# Shaping a minibinder against a nucleotidyltransferase domain

The target was a nucleotidyltransferase domain-containing protein from Bacteroidota.

Target sequence: MDLISQNISQIRALCDQYHVRYLFAFGSAVRNDLKAGSDVDFLVDFESSDPIIYSDNYFALKFNLQQLFDRPIDLLEMKALSNQFIKQRIDQTKVLVYGRGN

Starting binder sequence: QPDRAIVTIRRSPNRPGYYTVTAEFIDETGEDPDADAPEVLEVEATRSEADVLARLVQVGPRQGGLRLARRVFRRFAALVALEEQ

This is the structural model for those sequences.
């Protein structure tokens, strides 16, 4: 059972608390090849676009996920992905962790 | 003259993949009773965190908005300092 599945209820509670619209996991956490001390990679989209609210929620989510996994978290923004090569690789491997299919 | 922040982002010399983000918060009006001397905050951040911080301090010149932005930046810097102990 991988780290995401082991903590899914807590992850979803954090996403609800900090007004996450979508959260995806990608990289080594999804592939079950996470090395000791490796970052856990997430891709996030938030409900609010207000920079103050957004930043507060971004950092709160990041630090709570770090506490939960007891390791560094790389929390990437969906709206900041501009490199198409990197975007394609994430899109090919990402797994939905939180969010509604509208 | 509105309040403003000056943000500098450069690669960390000691932590690959990290950036040193320096923000100087300047009270241009002198009308904020909570304003002190210019405050400089510095933190080591990943690229994603640096992008969020840069956007936060580019909220634009408006009173109150920059004060809130400074508070968020200060909170993040304090949390990072705790992790590095």
């Amino acid at each position: 059972m991988d780290l995401i599945s082991q903590n899914i209820s807590q992850i979803r509670a954090l996403c609800d608390q900090y007004h996450v619209r979508y959260l995806f996991a990608f990289g080594s956490a999804v592939r079950n090849d996470l090395k000791a001390g490796s970052d856990v990679d997430f891709l996030v989209d938030f409900e609010s676009s207000d920079p103050i609210i957004y930043s507060d929620n971004y950092f709160a989510l990041k630090f709570n996920l770090q506490q939960l996994f007891d390791r560094p978290i790389d929390l990437l923004e969906m709206k900041a992905l501009s490199n198409q090569f990197i975007k394609q690789r994430i899109d090919q491997t990402k797994v939905l962790v939180y969010g509604r299919g509208n | 003259q509105p309040d403003r922040a000056i943000v500098t982002i450069r690669r960390s010399p000691n932590r690959p993949g990290y950036y040193t983000v320096t923000a100087e918060f300047i009270d241009e009006t002198g009308e904020d009773p909570d304003a002190d001397a210019p405050e400089v905050l510095e933190v080591e951040a990943t690229r994603s965190e640096a992008d969020v911080l840069a956007r936060l301090v580019q909220v634009g010149p408006r009173q109150g908005g920059l004060r809130l932005a400074r508070r968020v930046f200060r909170r993040f810097a304090a949390l990072v300092a705790l992790e590095e102990q």

All structures and effects described here came from computation, and none was measured in an experiment.

## Around the target's aromatic patch

The first mutant changed the binder's E to P at position 28, D to E at position 51 and E to M at position 83. E28 lay in a loop without lasting target contact, D51 in helix 1 grazed target E77, and E83 in helix 2 hydrogen-bonded to target Q66. Checked in silico, it looked like a large upgrade and became the incumbent, the design on which further mutants were built.

M83 lay against target F59, K62 and F63, E51 grazed target A80, and P28 stayed clear. The binder shifted, gaining hydrogen bonds from S48 to target D74 and from R55 to target Y54 while giving up some packing by E49 and V52. Methionine plausibly suited the aromatic patch better than a carboxylate, although no substitution was tested alone.

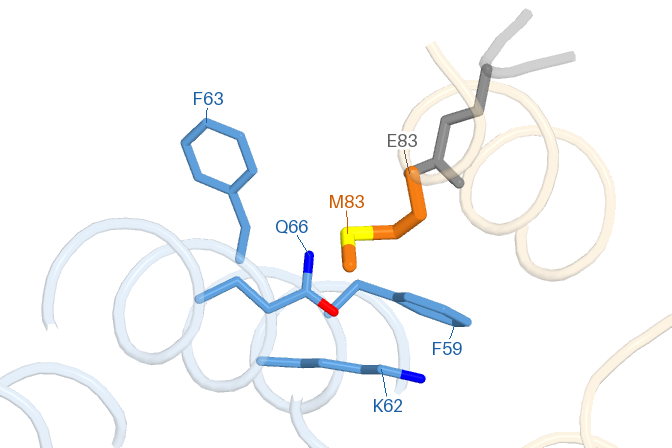
E to M at position 83 near target F59, K62, F63 and Q66, with the old side chain gray, the new one orange and target residues blue. Dashes in these pictures mark polar contacts in a single prediction; a bond that most other predictions lack is treated as absent in the text.

The second mutant changed E to Q at position 49 and F to Q at position 76. E49, in helix 1, had rested on target Y58 and F59 and formed a salt bridge with target K62. F76, in helix 2, had also met F59. With these substitutions, the binder was predicted to bind far less tightly. It could not be placed reliably, perhaps because a charge pair and a hydrophobic contact had disappeared together.

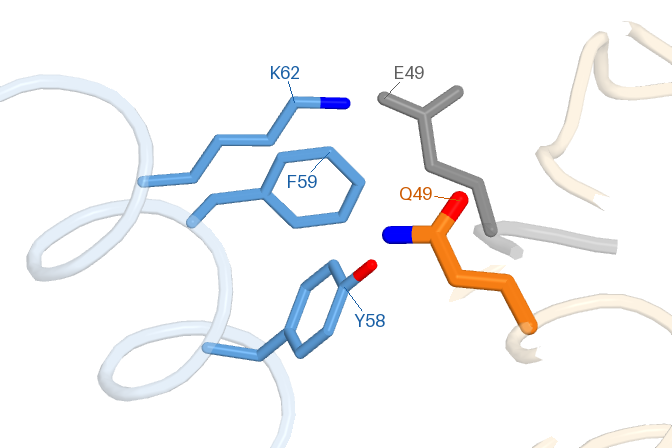
E to Q at position 49, overlaid on the earlier pose beside target Y58, F59 and K62.

Next came F to V at position 76 and M to L at position 83. Both old residues had touched target F59, and M83 also reached target K62 and F63. The mutant was classed as roughly preserving predicted affinity, and the incumbent stayed. V76 and L83 kept the same partners, while binder L56 gained target S55 and binder E49 lost target Y58. Hydrophobic character seemed to matter more here than exact identity.

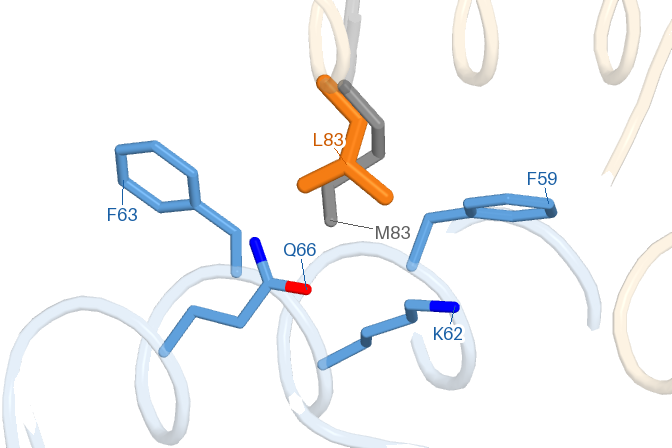
M to L at position 83, with target F59, K62, F63 and Q66.

The fourth mutant combined R to Q at position 55 with M to W at position 83. R55, in helix 1, had hydrogen-bonded to the target's Y54, paired with its E77 and leaned on its K79 and A80, while M83 covered the aromatic patch. The computed change in binding was a large decrease. In a shifted pose, Q55 only hydrogen-bonded to target K79, and W83 met target F63, Q66 and R71 but missed F59. The lost salt bridge and the bulky ring may both have contributed.

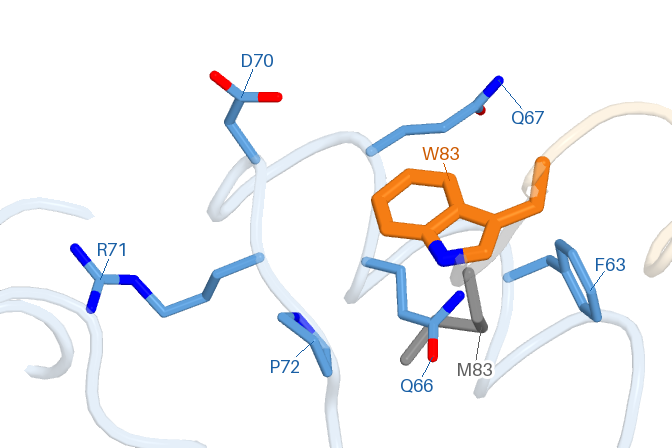
M to W at position 83, with target residues including F63, Q66 and R71.

The fifth changed E to S at position 51, F to R at position 76 and M to P at position 83. E51 had only brushed target A80, whereas the other two covered target F59. In silico, this looked like a severe downgrade, and no dependable pose emerged. Arginine brought charge to a nonpolar contact, and proline may have distorted the end of helix 2.

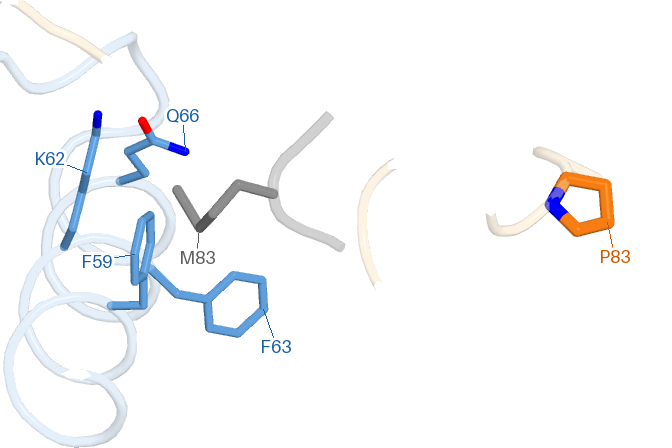
M to P at position 83, overlaid on the earlier pose beside target F59, K62, F63 and Q66.

## The target's strand and the edge near its I52

The sixth mutant altered helix 1, with S to I at position 48 and L to N at position 56. S48 had hydrogen-bonded to D74 and touched L76 on the target's strand, and L56 had rested on target Y54. So altered, the binder appeared in the model to bind much less tightly. Its placement was uncertain, but isoleucine lacks serine's hydroxyl, and asparagine probably replaced leucine poorly against a ring.

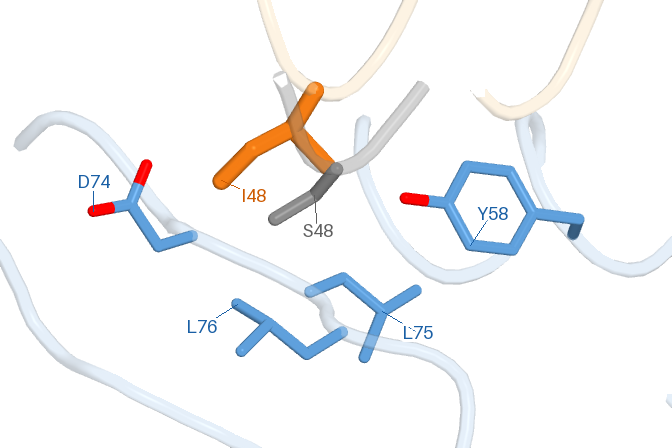
S to I at position 48, with target Y58, D74, L75 and L76.

The seventh changed Q to N at position 63 and V to L at position 72. Q63, in helix 1, had skimmed target P51, and V72, in helix 2, had sat against target P51 and I52. The pair was predicted to lower affinity. N63 grazed target I52, and L72 kept I52 but lost P51. Binder E49 and V52 gained packing, but S48 left the target's strand, suggesting that the larger leucine may have nudged the helices out of position.

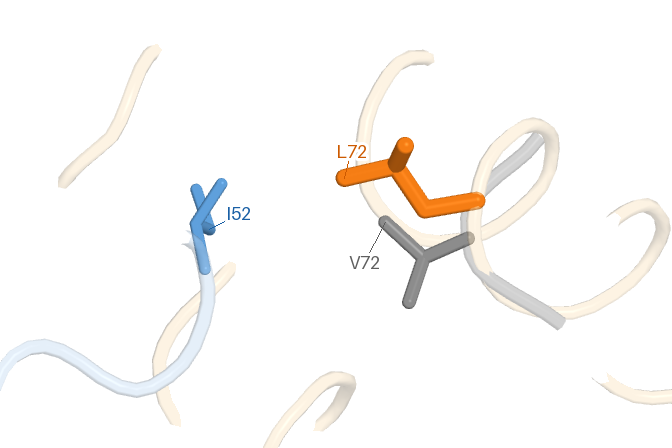
V to L at position 72, beside target I52.

The eighth carried E to M at position 49, V to K at position 52 and V to H at position 72. E49 had paired with target K62, V52 in helix 1 had nestled against target Y58 and E77, and V72 had met target P51 and I52. Predicted binding fell sharply, leaving no trustworthy arrangement. Possible causes were the missing salt bridge and the larger, polar groups at two compact valine sites.

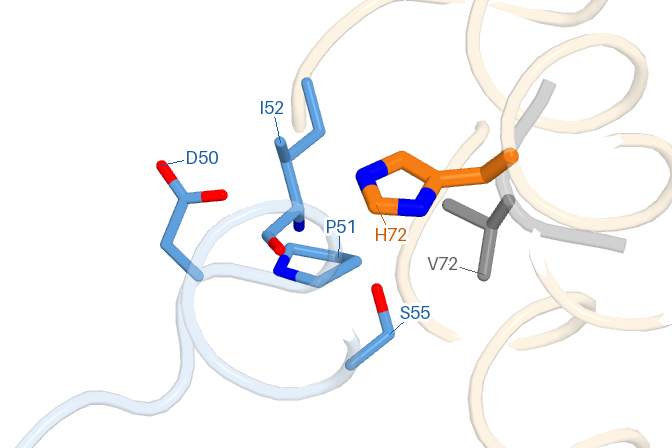
V to H at position 72, with target D50, P51, I52 and S55.

The ninth changed S to T at position 48, R to I at position 55 and V to G at position 80. S48 had bonded to target D74, R55 had paired with target E77, and V80 in helix 2 had touched target F59. The computational check indicated a major downgrade, with no clear pose. Threonine kept a hydroxyl, but isoleucine could not supply arginine's polar bonds, and glycine probably cost both packing and helix stability.

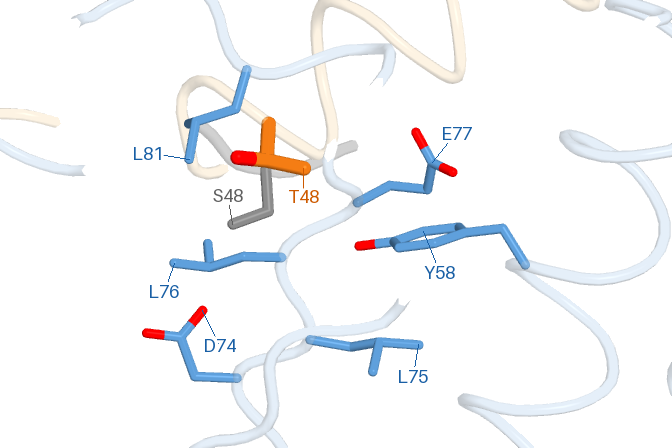
S to T at position 48, with target residues including Y58, D74 and L76.

## The helical faces and their salt bridges

The tenth mutant changed V to F at position 80 and M to W at position 83, where both old residues had touched target F59. With this pair, the binder was expected to bind less tightly. F80 still met F59, but W83 retained only target F63. As in the fourth mutant, tryptophan missed F59, suggesting that a rigid ring followed this surface less well than an aliphatic chain.

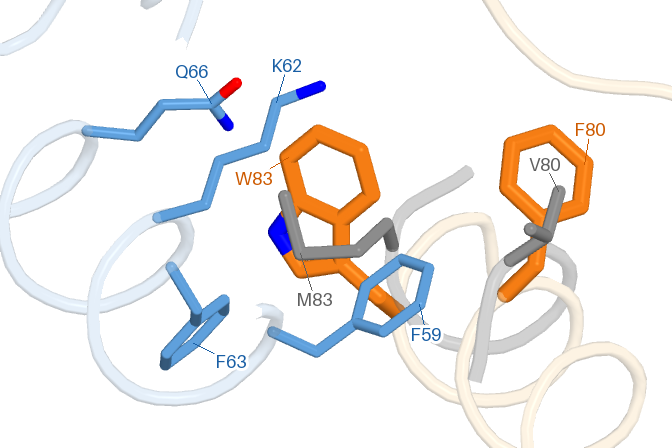
V to F at position 80 and M to W at position 83, with target F59, K62, F63 and Q66.

The eleventh paired L to F at position 56 with R to P at position 75. L56 had contacted target Y54, and R75 had lain along target I52 while forming a salt bridge with target D56. The prediction marked it as strongly affinity-lowering, and its contacts could not be assigned. Proline removed the charge and probably disrupted helix 2, obscuring any effect of phenylalanine.

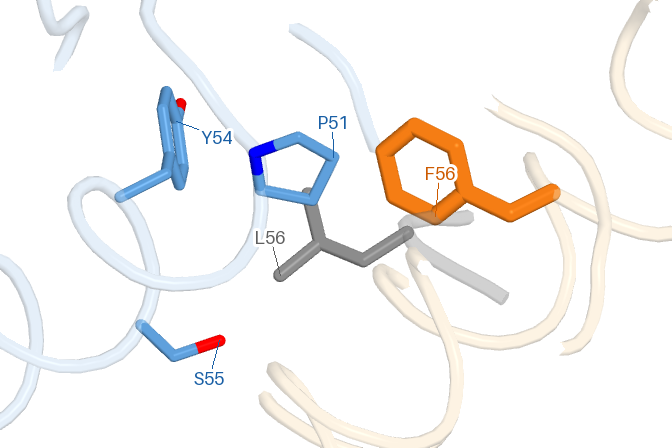
L to F at position 56, overlaid on the earlier pose beside target P51, Y54 and S55.

The twelfth changed E to R at position 49 and R to K at position 71. E49 had engaged target Y58, F59 and K62, whereas R71 in helix 2 scarcely reached target I52. Modelled binding showed a large decrease, and no convincing complex formed. Placing a positive charge opposite target K62 seemed a likelier cause than the conservative exchange at position 71.

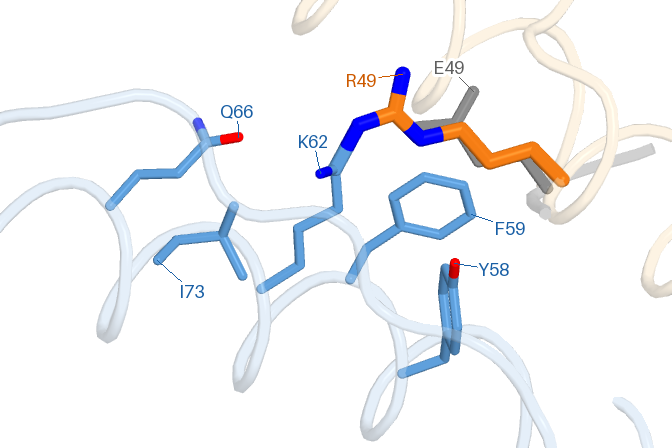
E to R at position 49, with target residues including Y58, F59 and K62.

The thirteenth carried E to K at position 49, E to Q at position 51 and F to K at position 76. These residues had respectively paired with target K62, brushed target A80 and covered target F59. Checked in silico, it looked like a steep downgrade, with its pose unresolved. K49 may have repelled the target's lysine, while K76 offered charge to a nonpolar ring.

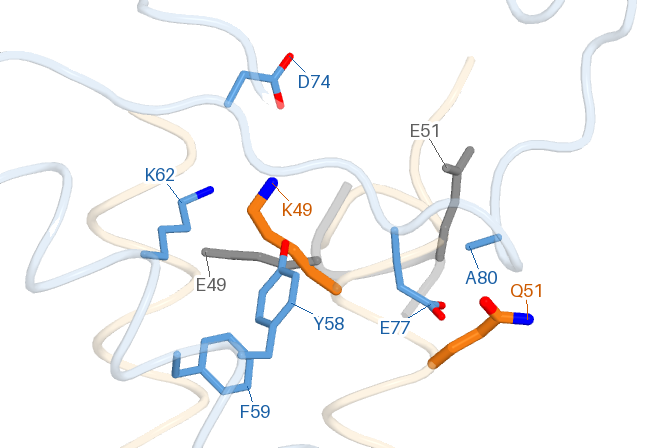
E to K at position 49 and E to Q at position 51, with target residues including Y58, K62, E77 and A80.

The fourteenth changed Q to W at position 63 and V to M at position 72. Q63 had lightly touched target P51, and V72 had fitted against both P51 and I52. The resulting binder was predicted to bind far less tightly. W63 lay on target D50 and P51, while M72 kept only I52. Binder V52 gained neighbours but left target E77, and binder S48 and E49 lost packing on target L76 and Y58. Added bulk at this edge apparently disturbed the fit elsewhere.

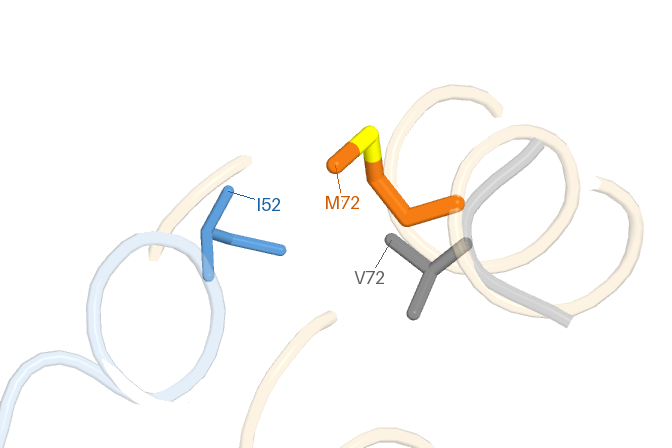
V to M at position 72, beside target I52.

The fifteenth combined V to W at position 72 with F to N at position 76, replacing the binder's contacts with target P51 and I52 and with target F59, respectively. It was classed as greatly lowering predicted affinity. No pose was reliable, but crowding at position 72 and lost hydrophobic cover at position 76 would fit the earlier mutants.

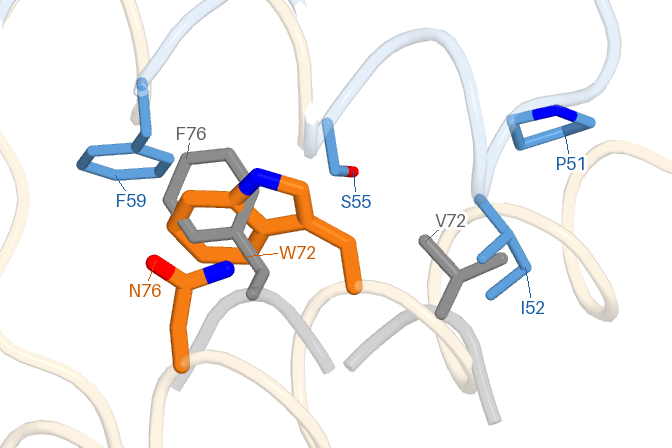
V to W at position 72 and F to N at position 76, overlaid on the earlier pose beside target P51, I52, S55 and F59.

The sixteenth changed E to F at position 49, R to N at position 55 and L to Y at position 79. E49 and R55 had paired with target K62 and E77, and L79 in helix 2 had rested on target S55 and F59. Computed binding dropped steeply, and the binder found no definite position. Losing both salt bridges may have sufficed, so the effect of tyrosine remained unknown.

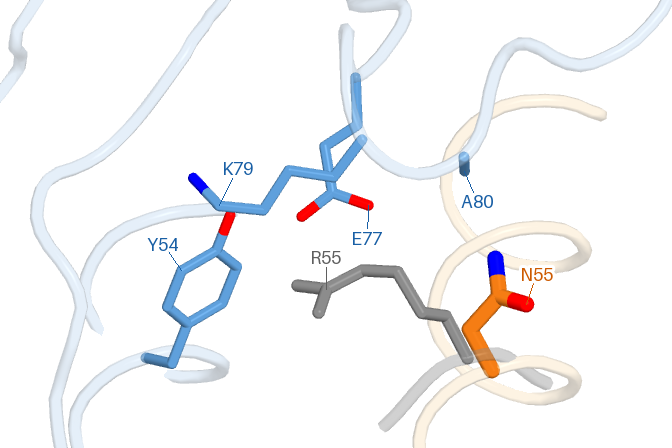
R to N at position 55, overlaid on the earlier pose beside target Y54, E77, K79 and A80.

## The binder's loops

The seventeenth mutant changed D to S at position 3 and E to R at position 39, both loop sites without persistent target contact. Checked in silico, it looked like an upgrade and became the incumbent. Neither new residue touched the target steadily, so the contacts did not explain the gain.

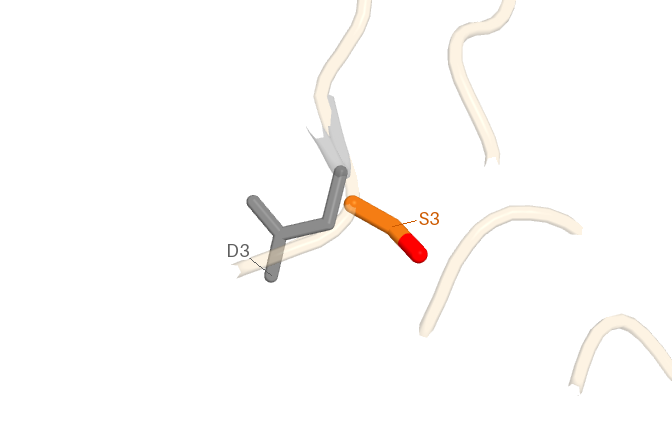
D to S at position 3, with no target residue near enough to be drawn.

## What the target wanted at the interface

This mutant was the best design overall and was predicted to bind far better than the start. It carried P28, E51 and M83 from the first mutant, together with S3 and R39.

Final binder sequence: QPSRAIVTIRRSPNRPGYYTVTAEFIDPTGEDPDADAPRVLEVEATRSEAEVLARLVQVGPRQGGLRLARRVFRRFAALVALMEQ

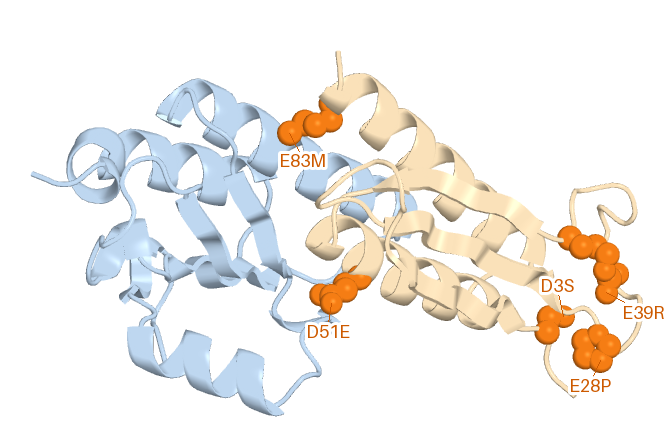
The whole final complex, with the target pale blue, the binder pale orange and side chains that differ from the start as orange spheres.

On binder helix 1, the predictions favored serine at position 48 for target D74, glutamate at 49 for target K62, and arginine at 55 for target E77 and Y54. Aliphatic V52 and L56 covered target Y58 and Y54. On helix 2, they favored a compact valine at 72 against target P51 and I52, arginine at 75 for target D56, and hydrophobic side chains at 76, 79, 80 and 83 around target F59. Valine at 76 with leucine at 83 served about as well as phenylalanine with methionine.

The predictions disfavored designs that removed or reversed the salt bridges, put polar residues at 76, enlarged 72, placed tryptophan at 83, or introduced proline or glycine into helix 2. Because every mutant combined substitutions, these preferences at single positions remained inferences.